How does a small helical protein get a grip on a beta sheet? This site, on a cupin type-2 domain-containing protein, offers strands covered in valine, leucine, methionine and aromatic side chains, with aspartate and arginine close by. A binder has to shield the oily groups from water while accommodating their charged neighbours.

The target sequence: MPSTIIRNTASASSSSSEAAPSTRKGDGAHFVGDVWIDAVFADAATATTAVSVANVTFTPCARTNWHTHRDGQVLRVLAGSGWIADKGGEPRRVRTGDMVWSPPGTVHWHGADDGAYMTHLAVTLGTSDWHEAVSDEEYAKKG

The starting design, a 64-residue minibinder: SEREEWRREGRREAEELIAQLPSPKKRKVLRLALEEIMGDPDISRSEVKFFLKILRSLIKRGKR

Modelled complex:
């Protein structure tokens, strides 16, 4: 017997006419592990992308490299659990509903917990400067 | 209701702050962020205040 789909009628007209999903895998030069990006908005400026809005999903243990954002970054955790760490500080757990502000020039990483995935909204305000990968030893400092 | 009033006031203040930013691109992405953030029925008053604080910081930096 085939599977039956019960469609969500509240969003049927808008969702049935939307463009195909465009999830892309995060650049291996900027991430450790598997990271998936759903762009909501990105400036296509030829020299650099100054601003963007994306939903970013990290598989367990996956994380960004150390990096900065010229004019800061706002994160809001939409699902799962993860961590953020400023260079020189201790990792801090973040959970669904939490919001993070990383000020301009703050070198940091963020990523999923080792036992859970994480999806967060990322509002990036200015050019990103990507540094080295976050080693397993550094990641283990979360506990 | 009182819950609806502080959410409405928070959104209004956020929109006013965003409008003060000189960069049209930053205004656009922060308006999108506002819609994502304010669209969550479980958002807390402290989270809205935190977002307003971020917006005020961005205005201060943009004036420098």
């Amino acid at each position: 017997m085939p599977s039956t789909i019960i469609r969500n009628t509240a969003s049927a007209s808008s969702s049935s006419s939307e463009a195909a999903p465009s999830t892309r895998k995060g650049d291996g030069a900027h991430f450790v592990g598997d990271v998936w990006i759903d762009a909501v908005f990105a400036d296509a400026a030829t020299a650099t992308t100054a601003v963007s809005v994306a939903n970013v999903t990290f598989t367990p243990c996956a994380r960004t490299n150390w990096h900065t954002h010229r004019d800061g970054q706002v994160l809001r955790v939409l699902a799962g659990s993860g961590w953020i760490a400023d260079k020189g500080g201790e990792p801090r757990r973040v959970r669904t509903g939490d919001m993070v502000w990383s000020p301009p020039g703050t070198v940091h990483w963020h990523g999923a917990d080792d036992g859970a995935y994480m999806t967060h909204l990322a509002v990036t305000l200015g050019t990103s400067d990507w540094h080295e990968a976050v080693s397993d030893e550094e990641y283990a400092k979360k506990g | 209701s009182e819950r609806e009033e502080w959410r409405r006031e928070g959104r209004r203040e956020a929109e006013e702050l965003i409008a003060q930013l000189p960069s049209p691109k930053k205004r656009k992405v922060l308006r999108l962020a506002l819609e994502e953030i304010m669209g969550d029925p479980d958002i807390s008053r402290s989270e809205v205040k935190f977002f307003l604080k971020i917006l005020r910081s961005l205005i201060k930096r943009g004036k420098r």

The binder meets the sheet mainly through its second and third helices. Each step mutates the current lead, the best design so far, and is judged against it. All structures and binding outcomes here are computer predictions, not measurements.

What happens with lysine in place of Val29 in the binder's second helix, together with valine in place of Ile43 in the following loop?

Result: Predicted binding is much weaker, and both mutations are dropped. Val29 rests against the target's Phe41, Val51 and Val53, while Ile43 only grazes target Arg76. The variant cannot be placed reliably on the target. A charge among oily residues could be costly, but either mutation might be responsible.

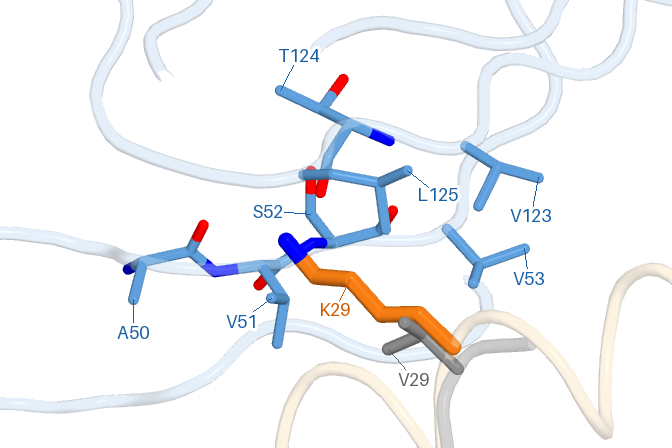
Lysine in place of Val29, overlaid on the earlier pose near target Val51, Val53 and Val123, with the old side chain gray, the new one orange and target residues blue. In every panel, a dashed line is a polar contact in that particular model; the text follows the consensus of the predictions, so the two can differ.

What about serine in place of Ala33, in the second helix?

Result: Predicted binding is far weaker, so alanine stays. Its methyl group touches target Val123, and with serine no convincing complex emerges. The added hydroxyl may be giving up water without finding a hydrogen-bond partner.

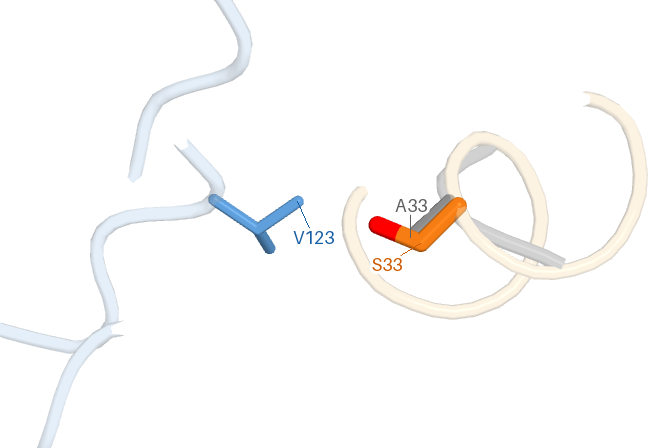
Serine in place of Ala33, overlaid on the earlier pose beside target Val123.

How does the binder fare with alanine in place of Ile43 in the loop?

Result: Much weaker binding is predicted, and the starting design remains the current lead. The variant has no dependable bound arrangement, which isoleucine's faint contact with target Arg76 does not explain. Ile43 might support the binder's own fold, a further reason not to blame the first step on lysine alone.

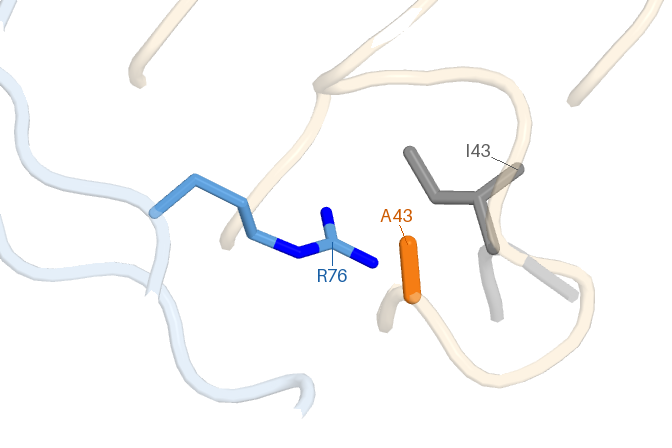
Alanine in place of Ile43, near target Arg76.

What does isoleucine in place of Leu32 do in the second helix?

Result: Predicted binding is much stronger, and this becomes the current lead. Leucine lies against target Phe41, while isoleucine keeps that contact and adds Val53. The two have identical atoms, but isoleucine branches nearer the backbone, so the gain probably comes from shape.

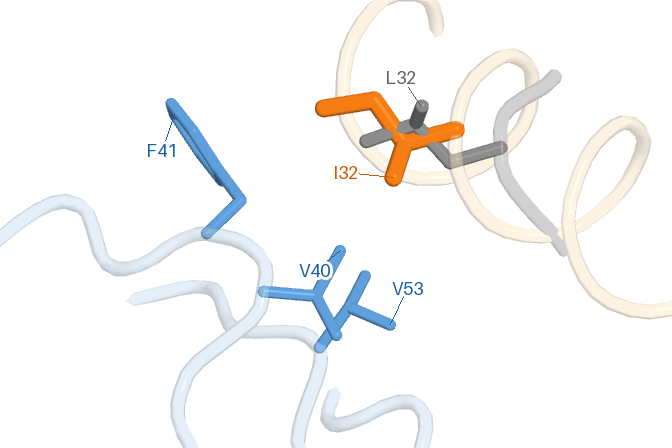
Isoleucine in place of Leu32, with target Val40, Phe41 and Val53.

And phenylalanine in place of Leu30, on the same helix?

Result: The prediction is for far weaker binding, so leucine is kept. The ring retains leucine's contact with target Leu125 and also reaches Val74 and Val123, but the binder's Ala33 loses its hold on Val123. The extra bulk may disturb how the helix sits. Touching more of the target need not mean fitting it better.

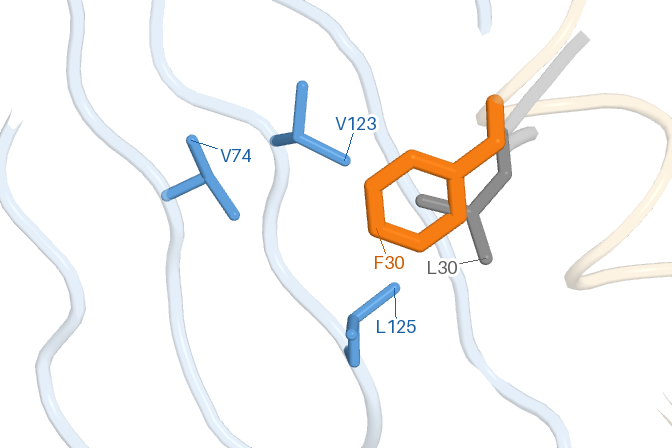
Phenylalanine in place of Leu30, with target Val74, Val123 and Leu125.

What follows from glutamate in place of Ala33?

Result: Predicted binding weakens sharply, and the mutation is discarded. Where alanine meets target Val123, glutamate leaves the binder's placement uncertain. As with serine, the likely difficulty is a polar group in nonpolar surroundings.

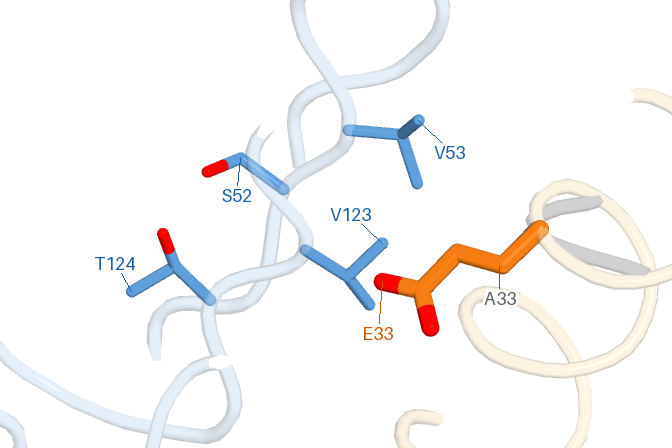
Glutamate in place of Ala33, overlaid on the earlier pose near target Val53 and Val123.

How about tyrosine in place of Lys26, early in the second helix?

Result: Predicted binding is stronger, and tyrosine joins the current lead. Lysine forms a salt bridge with target Asp71. Tyrosine instead lies against the target's Val51, Asp71 and Leu125, hydrogen bonding to Asp71 and the Gly126 backbone. A ring with a polar tip seems to suit this mixed patch. Elsewhere, binder Arg61 gains a hydrogen bond to the backbone of target Arg70, while the binder's Val29 and Ile37 lose some packing.

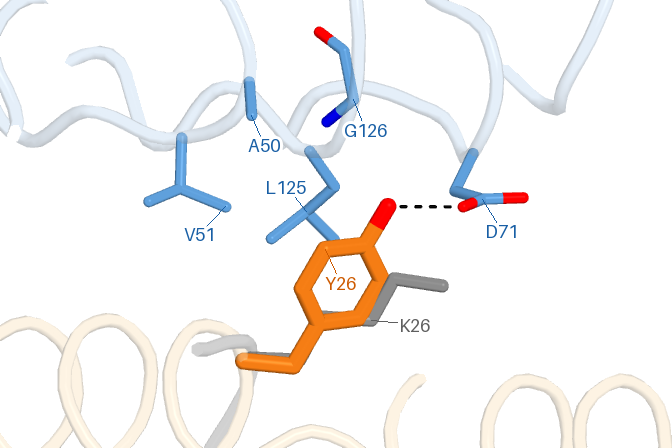
Tyrosine in place of Lys26, with target Val51, Asp71, Leu125 and Gly126.

What if the binder carries alanine in place of Val29 and, in its third helix, threonine in place of Glu47?

Result: The pair gives stronger predicted binding, and both are carried forward. Val29 by now rests on target Val51 and Ser52, whereas alanine only skims the sheet. Position 47 trades a salt bridge with target Arg76 for packing against Met99.

Other contacts shift too. Binder Ile32 moves from target Phe41 to Val40, and binder Lys25 and Glu36 pick up target Phe41 and Leu78, respectively. Binder Leu30 and Ala33 loosen from target Leu125 and Val123. The helix may be resettling, and neither mutation can take the credit alone.

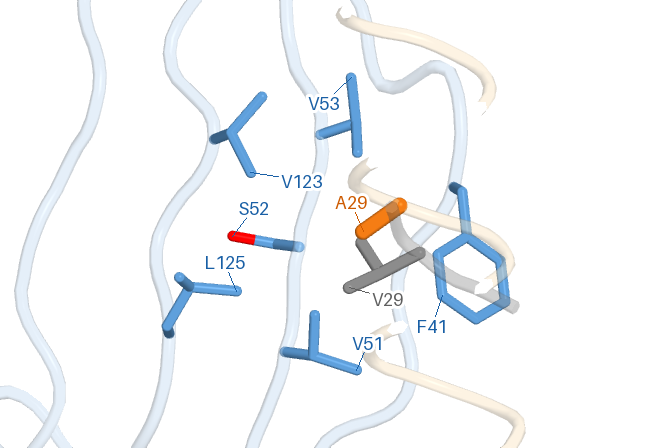
Alanine in place of Val29, with target Phe41, Val51, Val53 and Val123.

What comes of glutamate in place of Arg12, in the first helix?

Result: Predicted binding is essentially unchanged, and arginine stays. Neither side chain makes lasting contact with the target, which probably explains why reversing the charge matters so little.

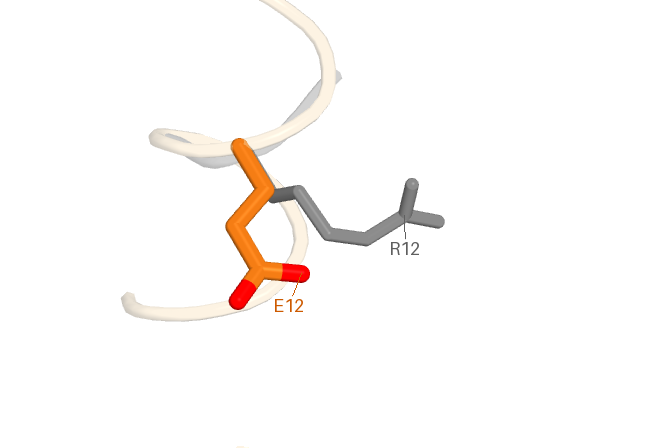
Glutamate in place of Arg12, with no target residue near enough to show.

What happens with phenylalanine in place of Ala33?

Result: Binding is predicted to be stronger, and the current lead takes the mutation. Alanine at this stage only brushes target Leu121 and Val123. The ring settles against both and extends to the target's Val74, Leu75, Arg76 and Met99, while binder Ile37 regains contact with Arg76. Phenylalanine appears to fill a largely hydrophobic space, consistent with the setbacks from serine and glutamate.

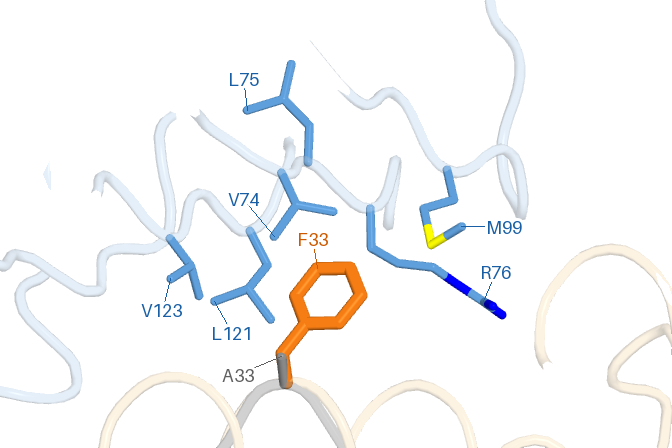
Phenylalanine in place of Ala33, among target Val74, Leu75, Arg76, Met99, Leu121 and Val123.

How does phenylalanine in place of Tyr26 compare?

Result: Predicted binding is about the same, and tyrosine is retained. The hydrogen bonds to target Asp71 and Gly126 disappear, but the ring still meets Val51, Asp71 and Leu125. This suggests that tyrosine's benefit comes mostly from its ring.

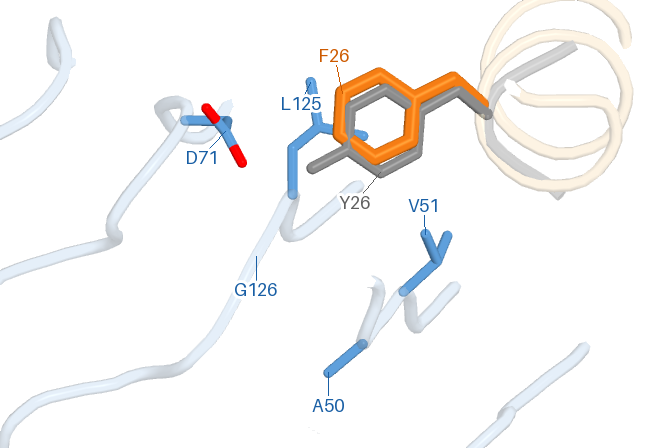
Phenylalanine in place of Tyr26, with target Val51, Asp71, Leu125 and Gly126.

What about proline in place of Lys25, near the start of the second helix?

Result: There is little change in predicted binding, so lysine stays. It touches target Val51 and forms a salt bridge with Asp43, whereas proline rests on target Phe41 and Asp43. The charge pair seems dispensable, and proline is often tolerated in a helix's first turn.

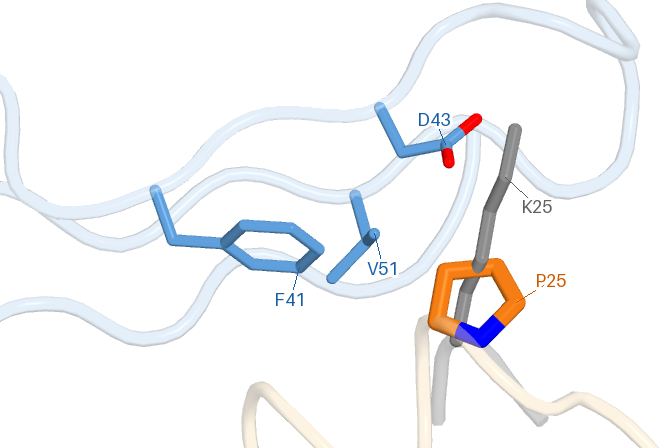
Proline in place of Lys25, with target Phe41, Asp43 and Val51.

What is the effect of tyrosine in place of Asp40 in the loop, plus alanine in place of Phe51 in the third helix?

Result: Predicted binding is much weaker, and neither is kept. Tyrosine still touches target Arg76 but lacks aspartate's salt bridge, and alanine scarcely reaches target Met99, where Phe51 sits. Binder Phe33 also loses the target's Leu75, Arg76 and Leu121. Any of these losses could matter, and this step cannot separate the two mutations.

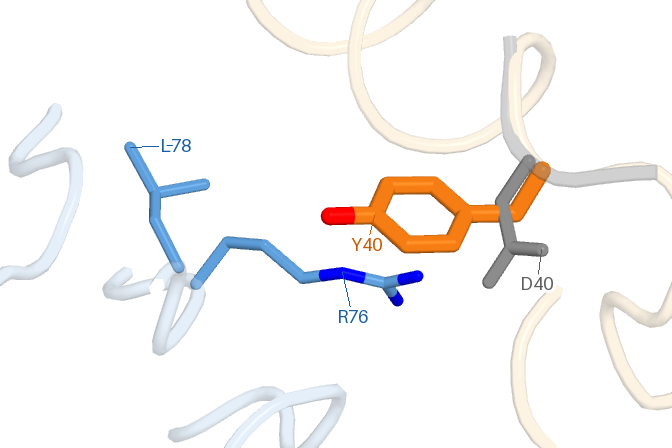
Tyrosine in place of Asp40, with target Arg76 and Leu78.

And glutamate in place of Phe33?

Result: Far weaker binding is predicted, so phenylalanine remains. The ring spans the target's patch around Val74, Met99 and Val123, while the glutamate variant finds no trustworthy position. Burying a charge there is again the probable cost.

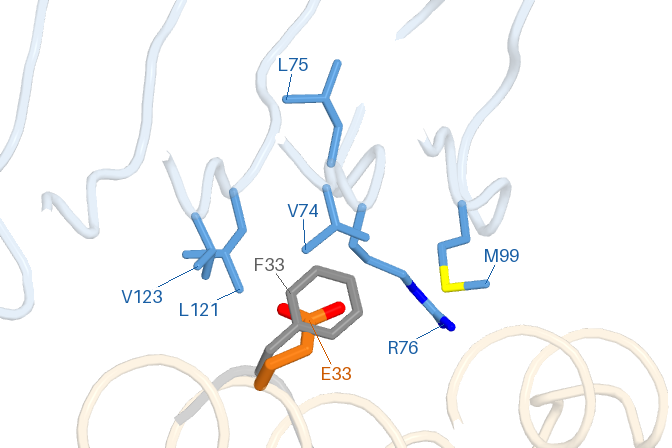
Glutamate in place of Phe33, overlaid on the earlier pose near target Val74, Arg76, Met99 and Val123.

What does glutamine in place of Lys25 do?

Result: Predicted binding holds steady, and the current lead stands. A hydrogen bond replaces the salt bridge to target Asp43, and glutamine touches target Phe41 as well as Val51. Binder Phe51 loses contact with target Met99. As with proline, a positive charge appears unnecessary here.

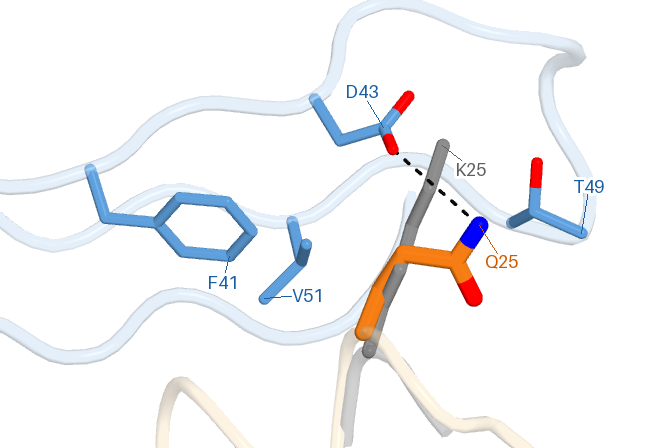
Glutamine in place of Lys25, with target Phe41, Asp43 and Val51.

How does the second helix respond to phenylalanine in place of Ile37?

Result: Predicted binding is comparable, and isoleucine is kept. Both lean on target Arg76, and the ring adds Met99. Other binder residues already cover that methionine, perhaps leaving little to gain.

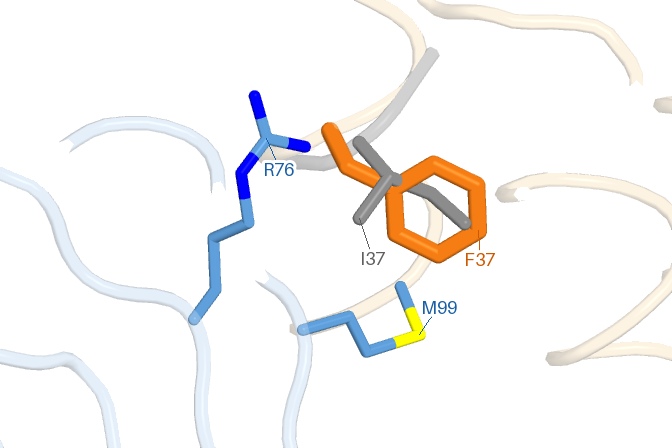
Phenylalanine in place of Ile37, with target Arg76 and Met99.

What about alanine in place of Lys28, on the same helix?

Result: Predicted binding hardly moves, and the mutation is not adopted. Lysine's contact with target Phe41 vanishes, as does that between binder Phe51 and target Met99. Neither seems essential.

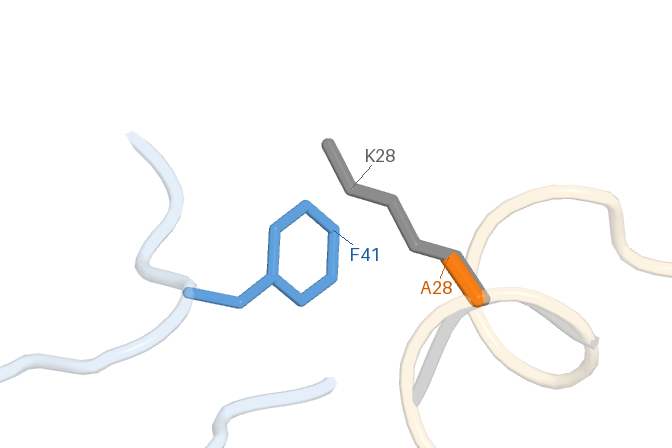
Alanine in place of Lys28, near target Phe41.

The best design overall carries Tyr26, Ala29, Ile32, Phe33 and Thr47. Its interface is modelled with confidence, and its predicted binding is much stronger than the starting design's.

Its sequence: SEREEWRREGRREAEELIAQLPSPKYRKALRIFLEEIMGDPDISRSTVKFFLKILRSLIKRGKR

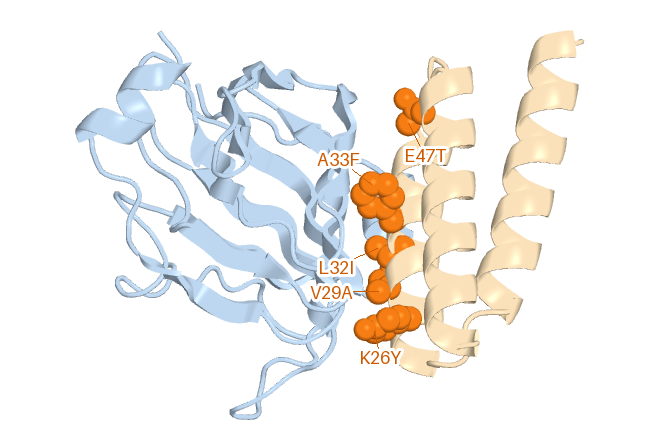
The final complex, with the target pale blue, the binder pale orange and side chains that differ from the start as orange spheres.

The predictions favor a binder whose second helix lays well-shaped nonpolar side chains across the sheet. That means an aromatic ring at 26 against target Val51 and Leu125, isoleucine at 32 against target Phe41 and Val53, and phenylalanine at 33 among target Val74, Met99, Leu121 and Val123. Alanine at 29 and threonine at 47 are favored as a pair. In the modelled complex, the third helix covers target Met99 and Trp101, and binder Asp40 and Arg61 form salt bridges with target Arg76 and Asp71, though neither bridge is tested alone.

Binder positions 12, 25, 28 and 37 tolerate the substitutions tried. The predictions argue against serine or glutamate at 33, phenylalanine at 30 and alanine at 43, and against pairing Lys29 with Val43 or Tyr40 with Ala51. On this target, they reward added bulk only where the sheet seems to have room for it.